Side-chain swaps in a nanobody directed at a nuclear transport factor 2 family protein

The target is a nuclear transport factor 2 family protein from Oceanospirillales: MTSIENAVNNLQVLCRAGNVDKLQAECFTPQAMICGEGAPGIASGEATIREVLGYVLEATPNLSISITQAQEITPSVVSTWLQWSCPSDEGPIEFRSLAVWKKVDETWKIVSDMYGLGRF

The starting binder is a nanobody (VHH) of 120 residues: DVQLVESGGGLVQAGGSLGLSCAASGTILRTIAKGWYRQAPGKQREMVATSTARGRINYADSAKGRFTISRDNAKNTVYLQMNSLKPEDTAVYYCNYLALTSLFQPEDYWGQGTQVTVSS

Folding the sequences together gives this model.
Amino acid sequence: MTSIENAVNNLQVLCRAGNVDKLQAECFTPQAMICGEGAPGIASGEATIREVLGYVLEATPNLSISITQAQEITPSVVSTWLQWSCPSDEGPIEFRSLAVWKKVDETWKIVSDMYGLGRF
Amino acid sequence: DVQLVESGGGLVQAGGSLGLSCAASGTILRTIAKGWYRQAPGKQREMVATSTARGRINYADSAKGRFTISRDNAKNTVYLQMNSLKPEDTAVYYCNYLALTSLFQPEDYWGQGTQVTVSS
């Protein structure tokens, strides 16, 4: 058992539950930045990130997340290369992300996440 | 380029029924919400019914008990069954999709509208 594996599992659980406030509070730092394929730029600020997460989660209720690779940069900073699988009656989508996590009070929280369509 | 095409409008006697459909063409990754709105001459466009990806359905008070929204996700199509029609239901009916065409923020897409006329 590693704490980063537990953090990714918690991310998956909260994403599937669709509770954006809890997801943001537990899995993201207040200063987190994200950028998805097709976005006009880097999204930052708690209100903006909450809105983006809300829309994506509404659309992907059955998603699953697996760690393709994880890299410990320091004891308190880890990067994860995540595969997201999102089945749906509208057709499945697969997307990939690089998430950088920072350890905050014994929990891992995302500080940066970049994502786009495809599989590793 | 997402395009929405409504069909099923027309002239109907008061008390009658009419079914509307709306199909999307173009590339959509996911729909966040699908809905029907209407606009009578000289009035503002108003919500009639909406359905979200997670299954939440909302009706305007004027539609409850008479209209039913449904969807066929495999065909990316939304329907509005209108029963017990009244002359005050006369309006142009517009379908609306709130849809992700990229993995960021959704956009609103509107059809050109279909006329529903309920004669007394």

Residues are numbered sequentially along each chain, without an antibody numbering scheme. The site comprises a target helix bearing Y55, E58 and A59, a patch of strands formed by G36, F95, Y115, G116 and L117, and loops around E37 and E90. At the start, the binder's CDR1 reaches the E90 loop and the helix, CDR2 gathers around E58, and CDR3 covers the strand patch and the E37 loop. All structures and binding effects described here are computed rather than measured, and may be mistaken. Each mutant carries one swap and is compared with the incumbent, the best design so far, from which it is made.

1. The model suggests that L100Y raises affinity for the target. In CDR3, L100 only grazes the target helix at Y55, V56 and A59, whereas tyrosine rests against E58 and A59 and hydrogen-bonds to E58. Its greater reach and polar tip probably suit this partly polar surface, although the pose also shifts and CDR1 rearranges its contacts. This mutant becomes the incumbent.

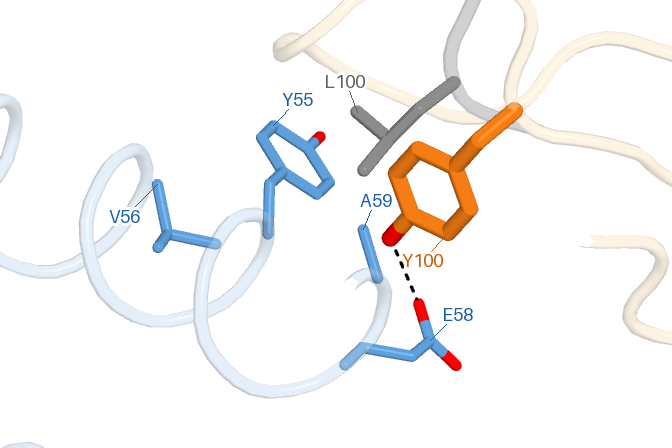
L100Y, with the old side chain in gray, the new one in orange, and target residues Y55, V56, E58 and A59 in blue. Only one of the repeated predictions is pictured each time, with dashes for its possible hydrogen bonds; the text follows the consensus of the predictions, so the two can differ.

2. The F104D mutant's affinity is estimated to be far lower than the incumbent's. F104, in CDR3, lies against target G38, A39, P40 and Y55, and with aspartate no reliable pose emerges. A short, charged side chain is presumably a poor substitute for a ring on this largely nonpolar surface.

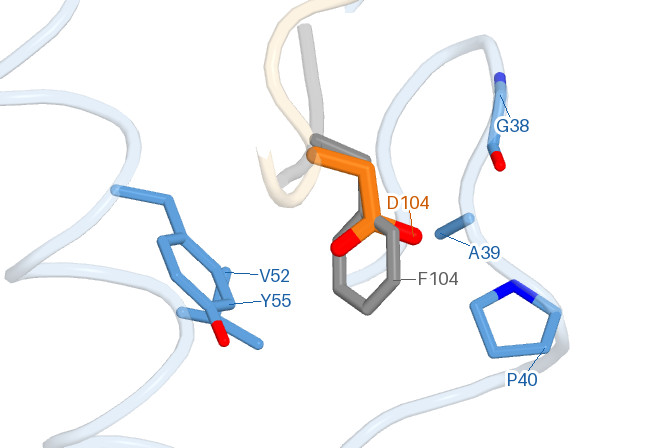
F104D beside target G38, A39, P40, V52 and Y55.

3. L103F is predicted to render the binder much less potent at binding the target. The CDR3 leucine sits on target F95, Y115, G116 and L117, and its backbone pairs with that of E37. Phenylalanine keeps F95 and Y115 but turns toward V56, A59 and T60 and loses the pairing, suggesting that the ring cannot be seated as the leucine is.

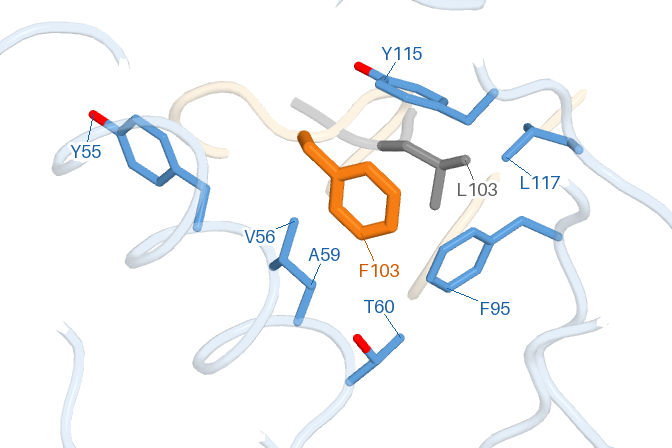
L103F among target V56, A59, T60, F95, Y115 and L117.

4. For the Y100F mutant, computed binding is far weaker than the incumbent's. Phenylalanine touches target Y55 and A59, but the hydrogen bond to E58 is gone and the pose moves. Since the swap removes only a hydroxyl, that group appears central to the tyrosine's advantage.

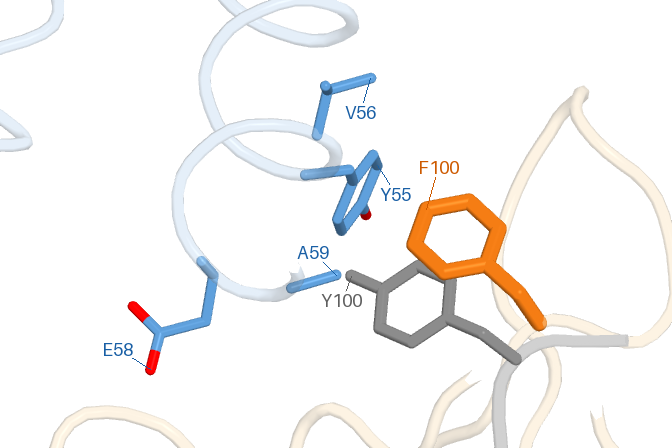
Y100F against target Y55, V56, E58 and A59.

5. When L29H is introduced, the modelled complex is much weaker. In CDR1, L29 lies on target I93 and L117 while its backbone hydrogen-bonds to S88. The mutant cannot be placed with confidence, perhaps because polar histidine matches these aliphatic neighbours badly.

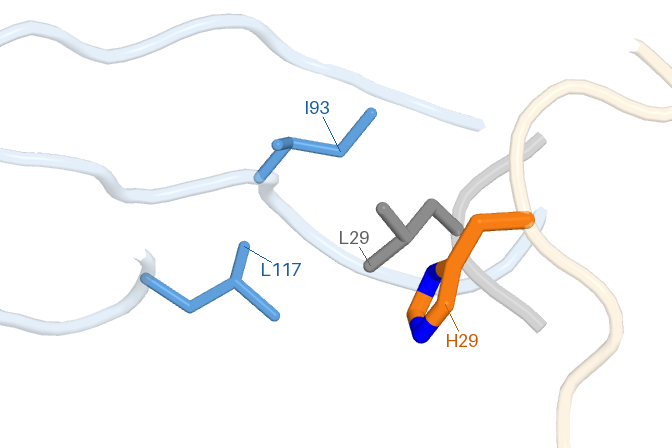
L29H laid onto the incumbent's pose, with target I93 and L117.

6. The model suggests that L29S leaves affinity far lower than before. Serine is probably too small and polar to cover target I93 and L117, and the pose is again uncertain. Together with the histidine result, this points to a need for hydrophobic bulk at binder position 29.

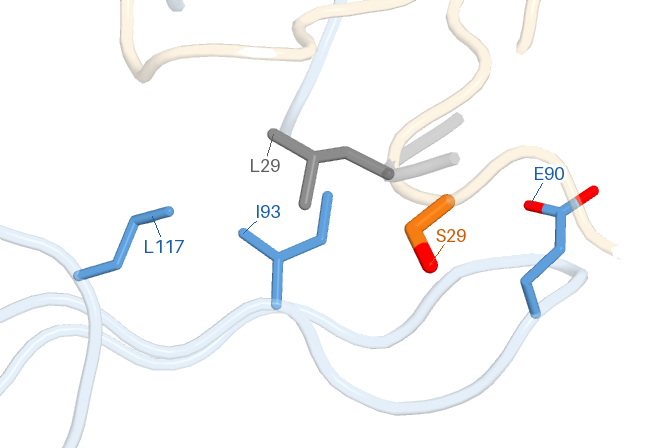
L29S near target E90, I93 and L117.

7. The affinity of Y100T is estimated to fall far below the incumbent's. No dependable pose is found. Threonine offers a hydroxyl, but likely holds it too near the backbone to reproduce the tyrosine's contacts with target E58 and A59. Binder position 100 seems to need reach and hydrogen bonding together.

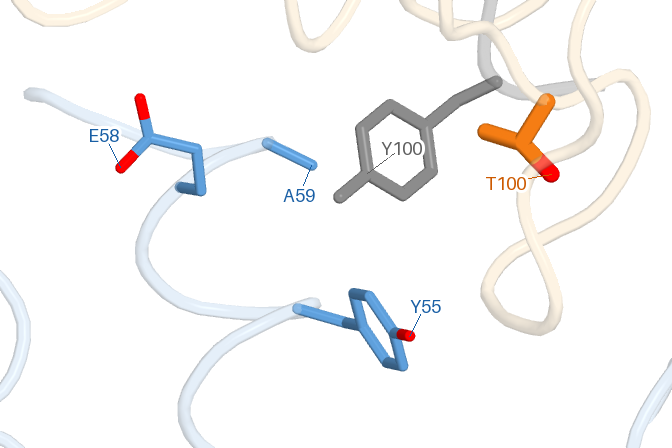
Y100T with target Y55, E58 and A59.

8. Q105W is expected to leave the binder about as potent as the incumbent. The CDR3 glutamine touches target Y55, whereas tryptophan, in a shifted pose, spreads over G38, A39, P40 and V52. Binder R30 gains hydrogen bonds as binder L29 loses contacts, so the changes may cancel. The swap is not kept.

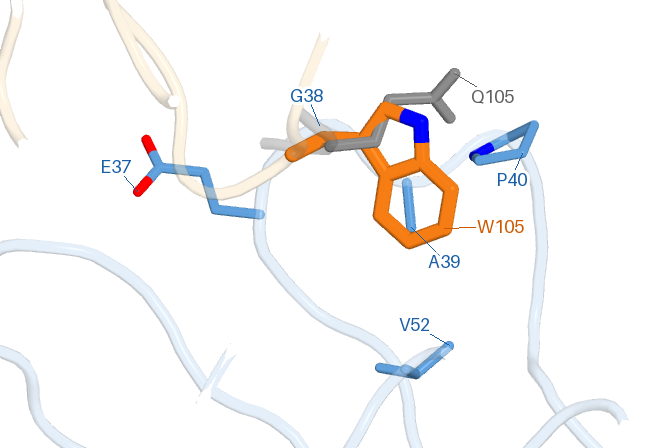
Q105W, with the old binder laid onto the new pose, beside target E37 to P40 and V52.

9. For the L103S mutant, predicted binding is stronger than the incumbent's. Serine gives up the leucine's place on the strand patch and its backbone bond to target E37, touching only G38. The pose shifts, however, and binder F104 takes over both roles, while binder R30 regains hydrogen bonds to the backbone of target C86 and G91. The benefit plausibly comes from this rearrangement more than from serine's own contact. The incumbent now carries L100Y and L103S.

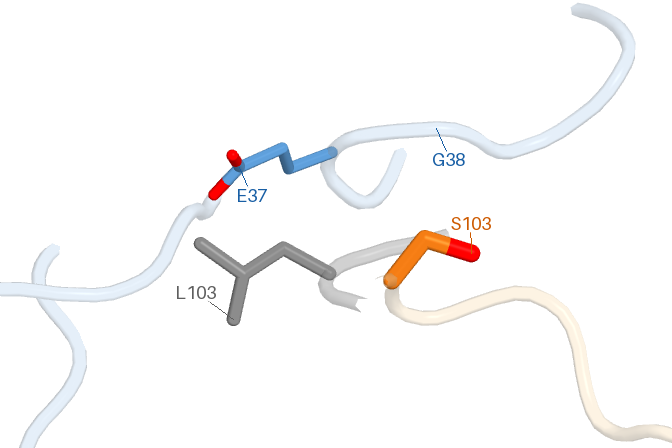
L103S, with the old binder laid onto the new pose, beside target E37 and G38.

10. When Q105V is introduced, the complex is predicted to be about as tight as before. A contact with target P40 is exchanged for one with A39. Glutamine, tryptophan and valine fare alike, which suggests that this side chain matters little, and Q105 stays.

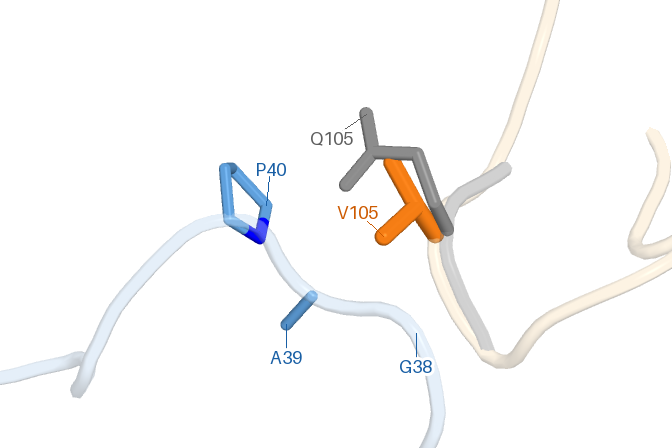
Q105V alongside target G38, A39 and P40.

11. The model suggests that R54Y lowers affinity sharply. In CDR2, R54 hydrogen-bonds to the backbone of target C15, R16 and L57, lies against E58 and P61, and bonds to E58 through its own backbone. The mutant has no well-defined pose, and a lone hydroxyl probably cannot replace arginine's spread of hydrogen-bond donors.

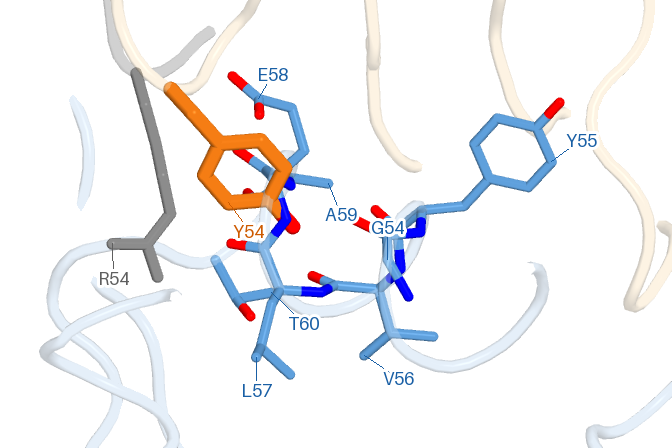
R54Y laid onto the incumbent's pose, with target G54 to T60.

12. The R56M mutant's affinity is estimated to be much lower than the incumbent's. Binder R56, also in CDR2, forms a salt bridge with target E58. Methionine retains much of the length but none of the charge, so loss of that pairing is the likely cause, though the mutant's placement is too uncertain to confirm it.

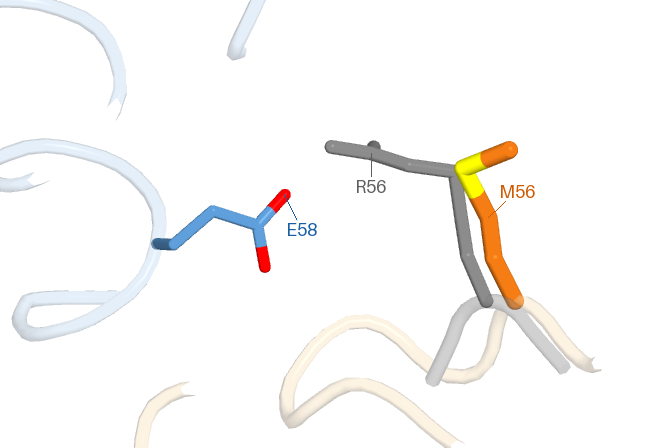
R56M and target E58.

13. F104V is predicted to make the binder far less potent. In the incumbent, F104 covers target G36, F95, Y115, G116 and L117 and pairs its backbone with that of E37. Valine yields no trustworthy pose; although hydrophobic, it may be too short to fill this patch.

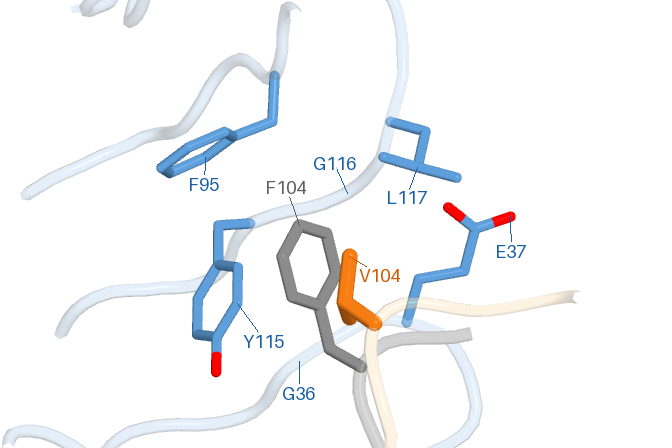
F104V among target G36, E37, F95 and Y115 to L117.

14. For R54E, modelled binding is much weaker than the incumbent's, and the pose is unresolved. Glutamate cannot donate arginine's hydrogen bonds to the target backbone, and it would bring a negative charge close to target E58. The missing donors could account for both this result and the tyrosine one.

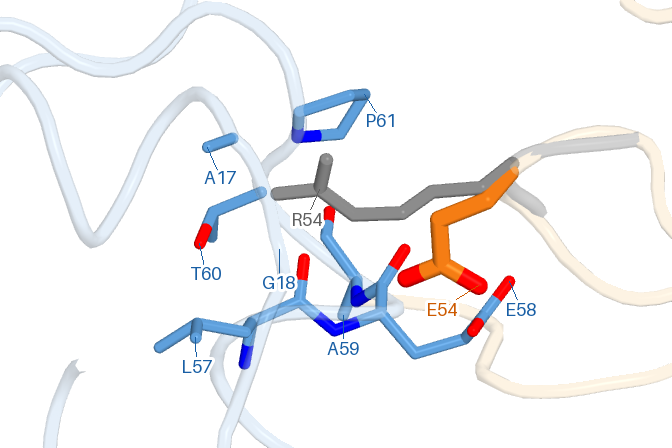
R54E laid onto the incumbent's pose, with target A17, G18 and L57 to P61.

15. When R30W is introduced, the computed complex is weaker. The CDR1 arginine hydrogen-bonds to the backbone of target A59, C86 and G91. Tryptophan instead nestles among A59, T60, I93 and F95, and binder A53 loses its hold on target E58. The added packing and a new salt bridge from binder K34 to target D89 apparently fail to repay these losses.

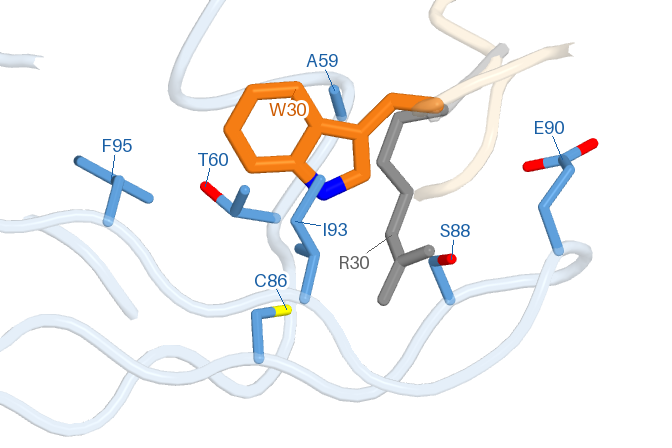
R30W among target A59, T60, C86, I93 and F95.

16. The model suggests that F104T leaves affinity far lower than before. Like valine, threonine is short and branched near the backbone, and it too gives no credible pose. Its hydroxyl is unlikely to make up for the ring's coverage of target F95, Y115 and L117.

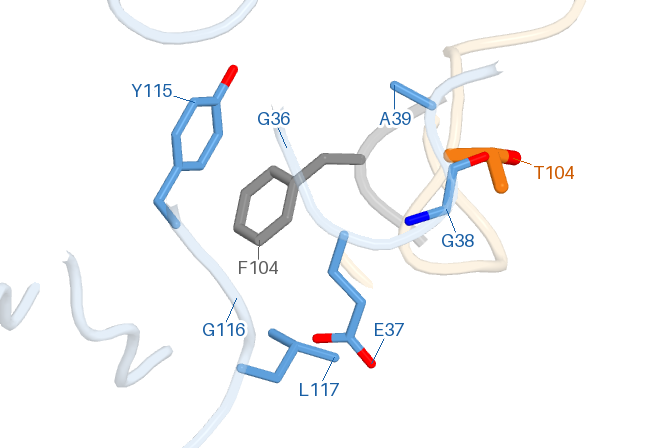
F104T laid onto the incumbent's pose, with target G36 to A39 and Y115 to L117.

17. The F104M mutant's affinity is estimated to be higher than the incumbent's. Methionine keeps the strand contacts and the backbone pairing with target E37, and also presses against that residue. Binder S103 and Q105 gain hydrogen bonds to the E37 backbone, while binder Y100 loses touch with target Y55. A long, flexible hydrophobic chain may fill the patch while letting CDR3 settle closer. The swap joins L100Y and L103S in the incumbent.

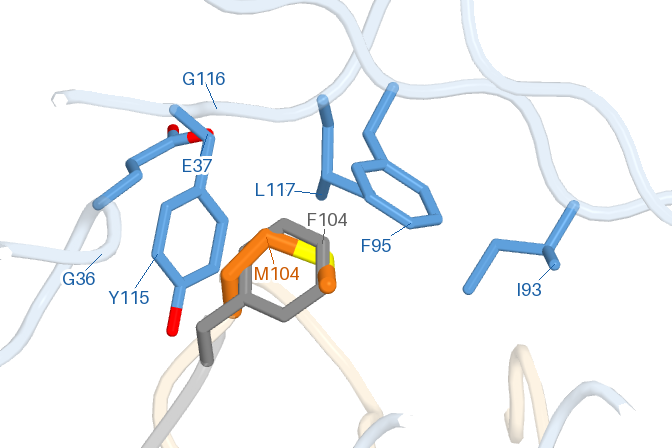
F104M among target G36, E37, I93, F95 and Y115 to L117.

18. P106Y is expected to render the binder much less potent than the incumbent. P106, in CDR3, rests on target Y55, and the mutant cannot be positioned reliably. Tyrosine may be too bulky, or the loop may depend on proline's rigidity; the contacts do not distinguish these explanations.

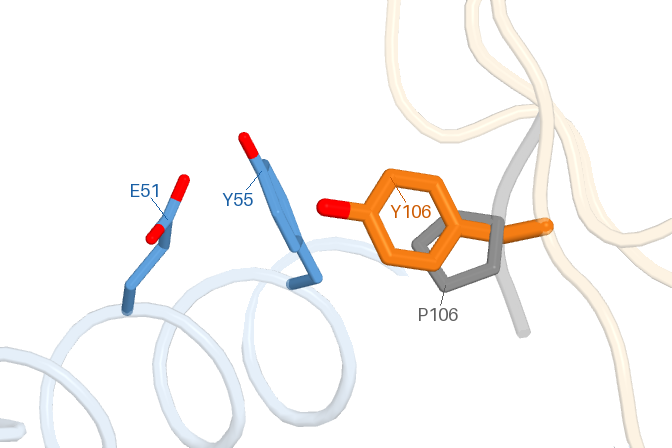
P106Y laid onto the incumbent's pose, with target E51 and Y55.

19. For the T31F mutant, predicted binding is weaker than the incumbent's. In CDR1, T31 hydrogen-bonds to target E90 through both side chain and backbone, whereas phenylalanine merely brushes A59. Binder R30 also loses its bonds to target C86, S88 and E90, suggesting that the small polar residue helps secure its neighbour.

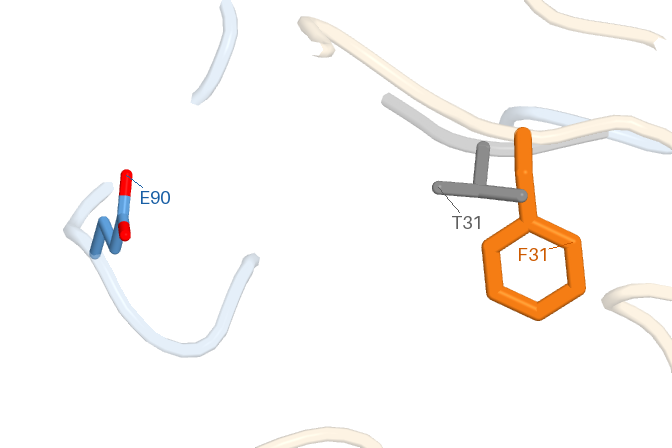
T31F and target E90.

The best design overall carries L100Y, L103S and F104M, has a confidently modelled interface, and is predicted to bind far better than the start: DVQLVESGGGLVQAGGSLGLSCAASGTILRTIAKGWYRQAPGKQREMVATSTARGRINYADSAKGRFTISRDNAKNTVYLQMNSLKPEDTAVYYCNYLAYTSSMQPEDYWGQGTQVTVSS

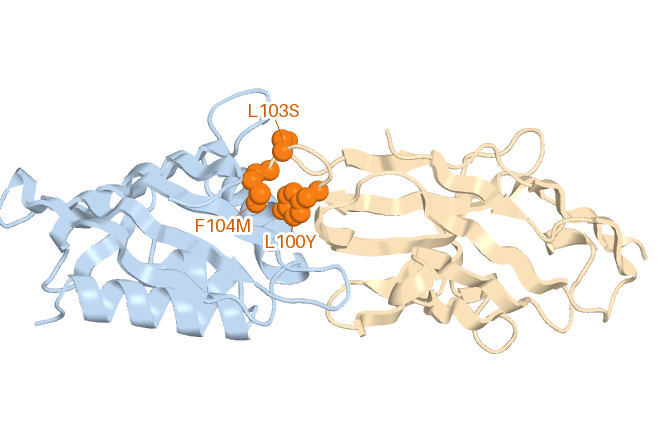
The final complex, with the target in pale blue, the binder in pale orange, and side chains that differ from the start as orange spheres.

The predictions favor a binder that surrounds target E58 with polar partners: T52, the backbones of A53 and R54, and a positive charge at R56. They also favor arginine at binder positions 30 and 54, where it bonds to the target's backbone, and a small hydrogen-bonding residue such as T31 facing target E90. Binder position 100 does best with tyrosine, whose hydrogen bond goes to the backbone of target V56 in the final design.

For the nonpolar contacts, the predictions favor leucine at binder position 29, proline at 106, and a long hydrophobic side chain on the strand patch, best supplied by M104 with a small serine before it. CDR3 pairs with the backbone of target E37, and binder position 105 tolerates varied side chains. The swaps to avoid, on this computed evidence, are short or charged residues at 104, polar residues at 29, loss of the ring or hydroxyl at 100, replacement of the interface arginines, and aromatic bulk at 31, 103 or 106.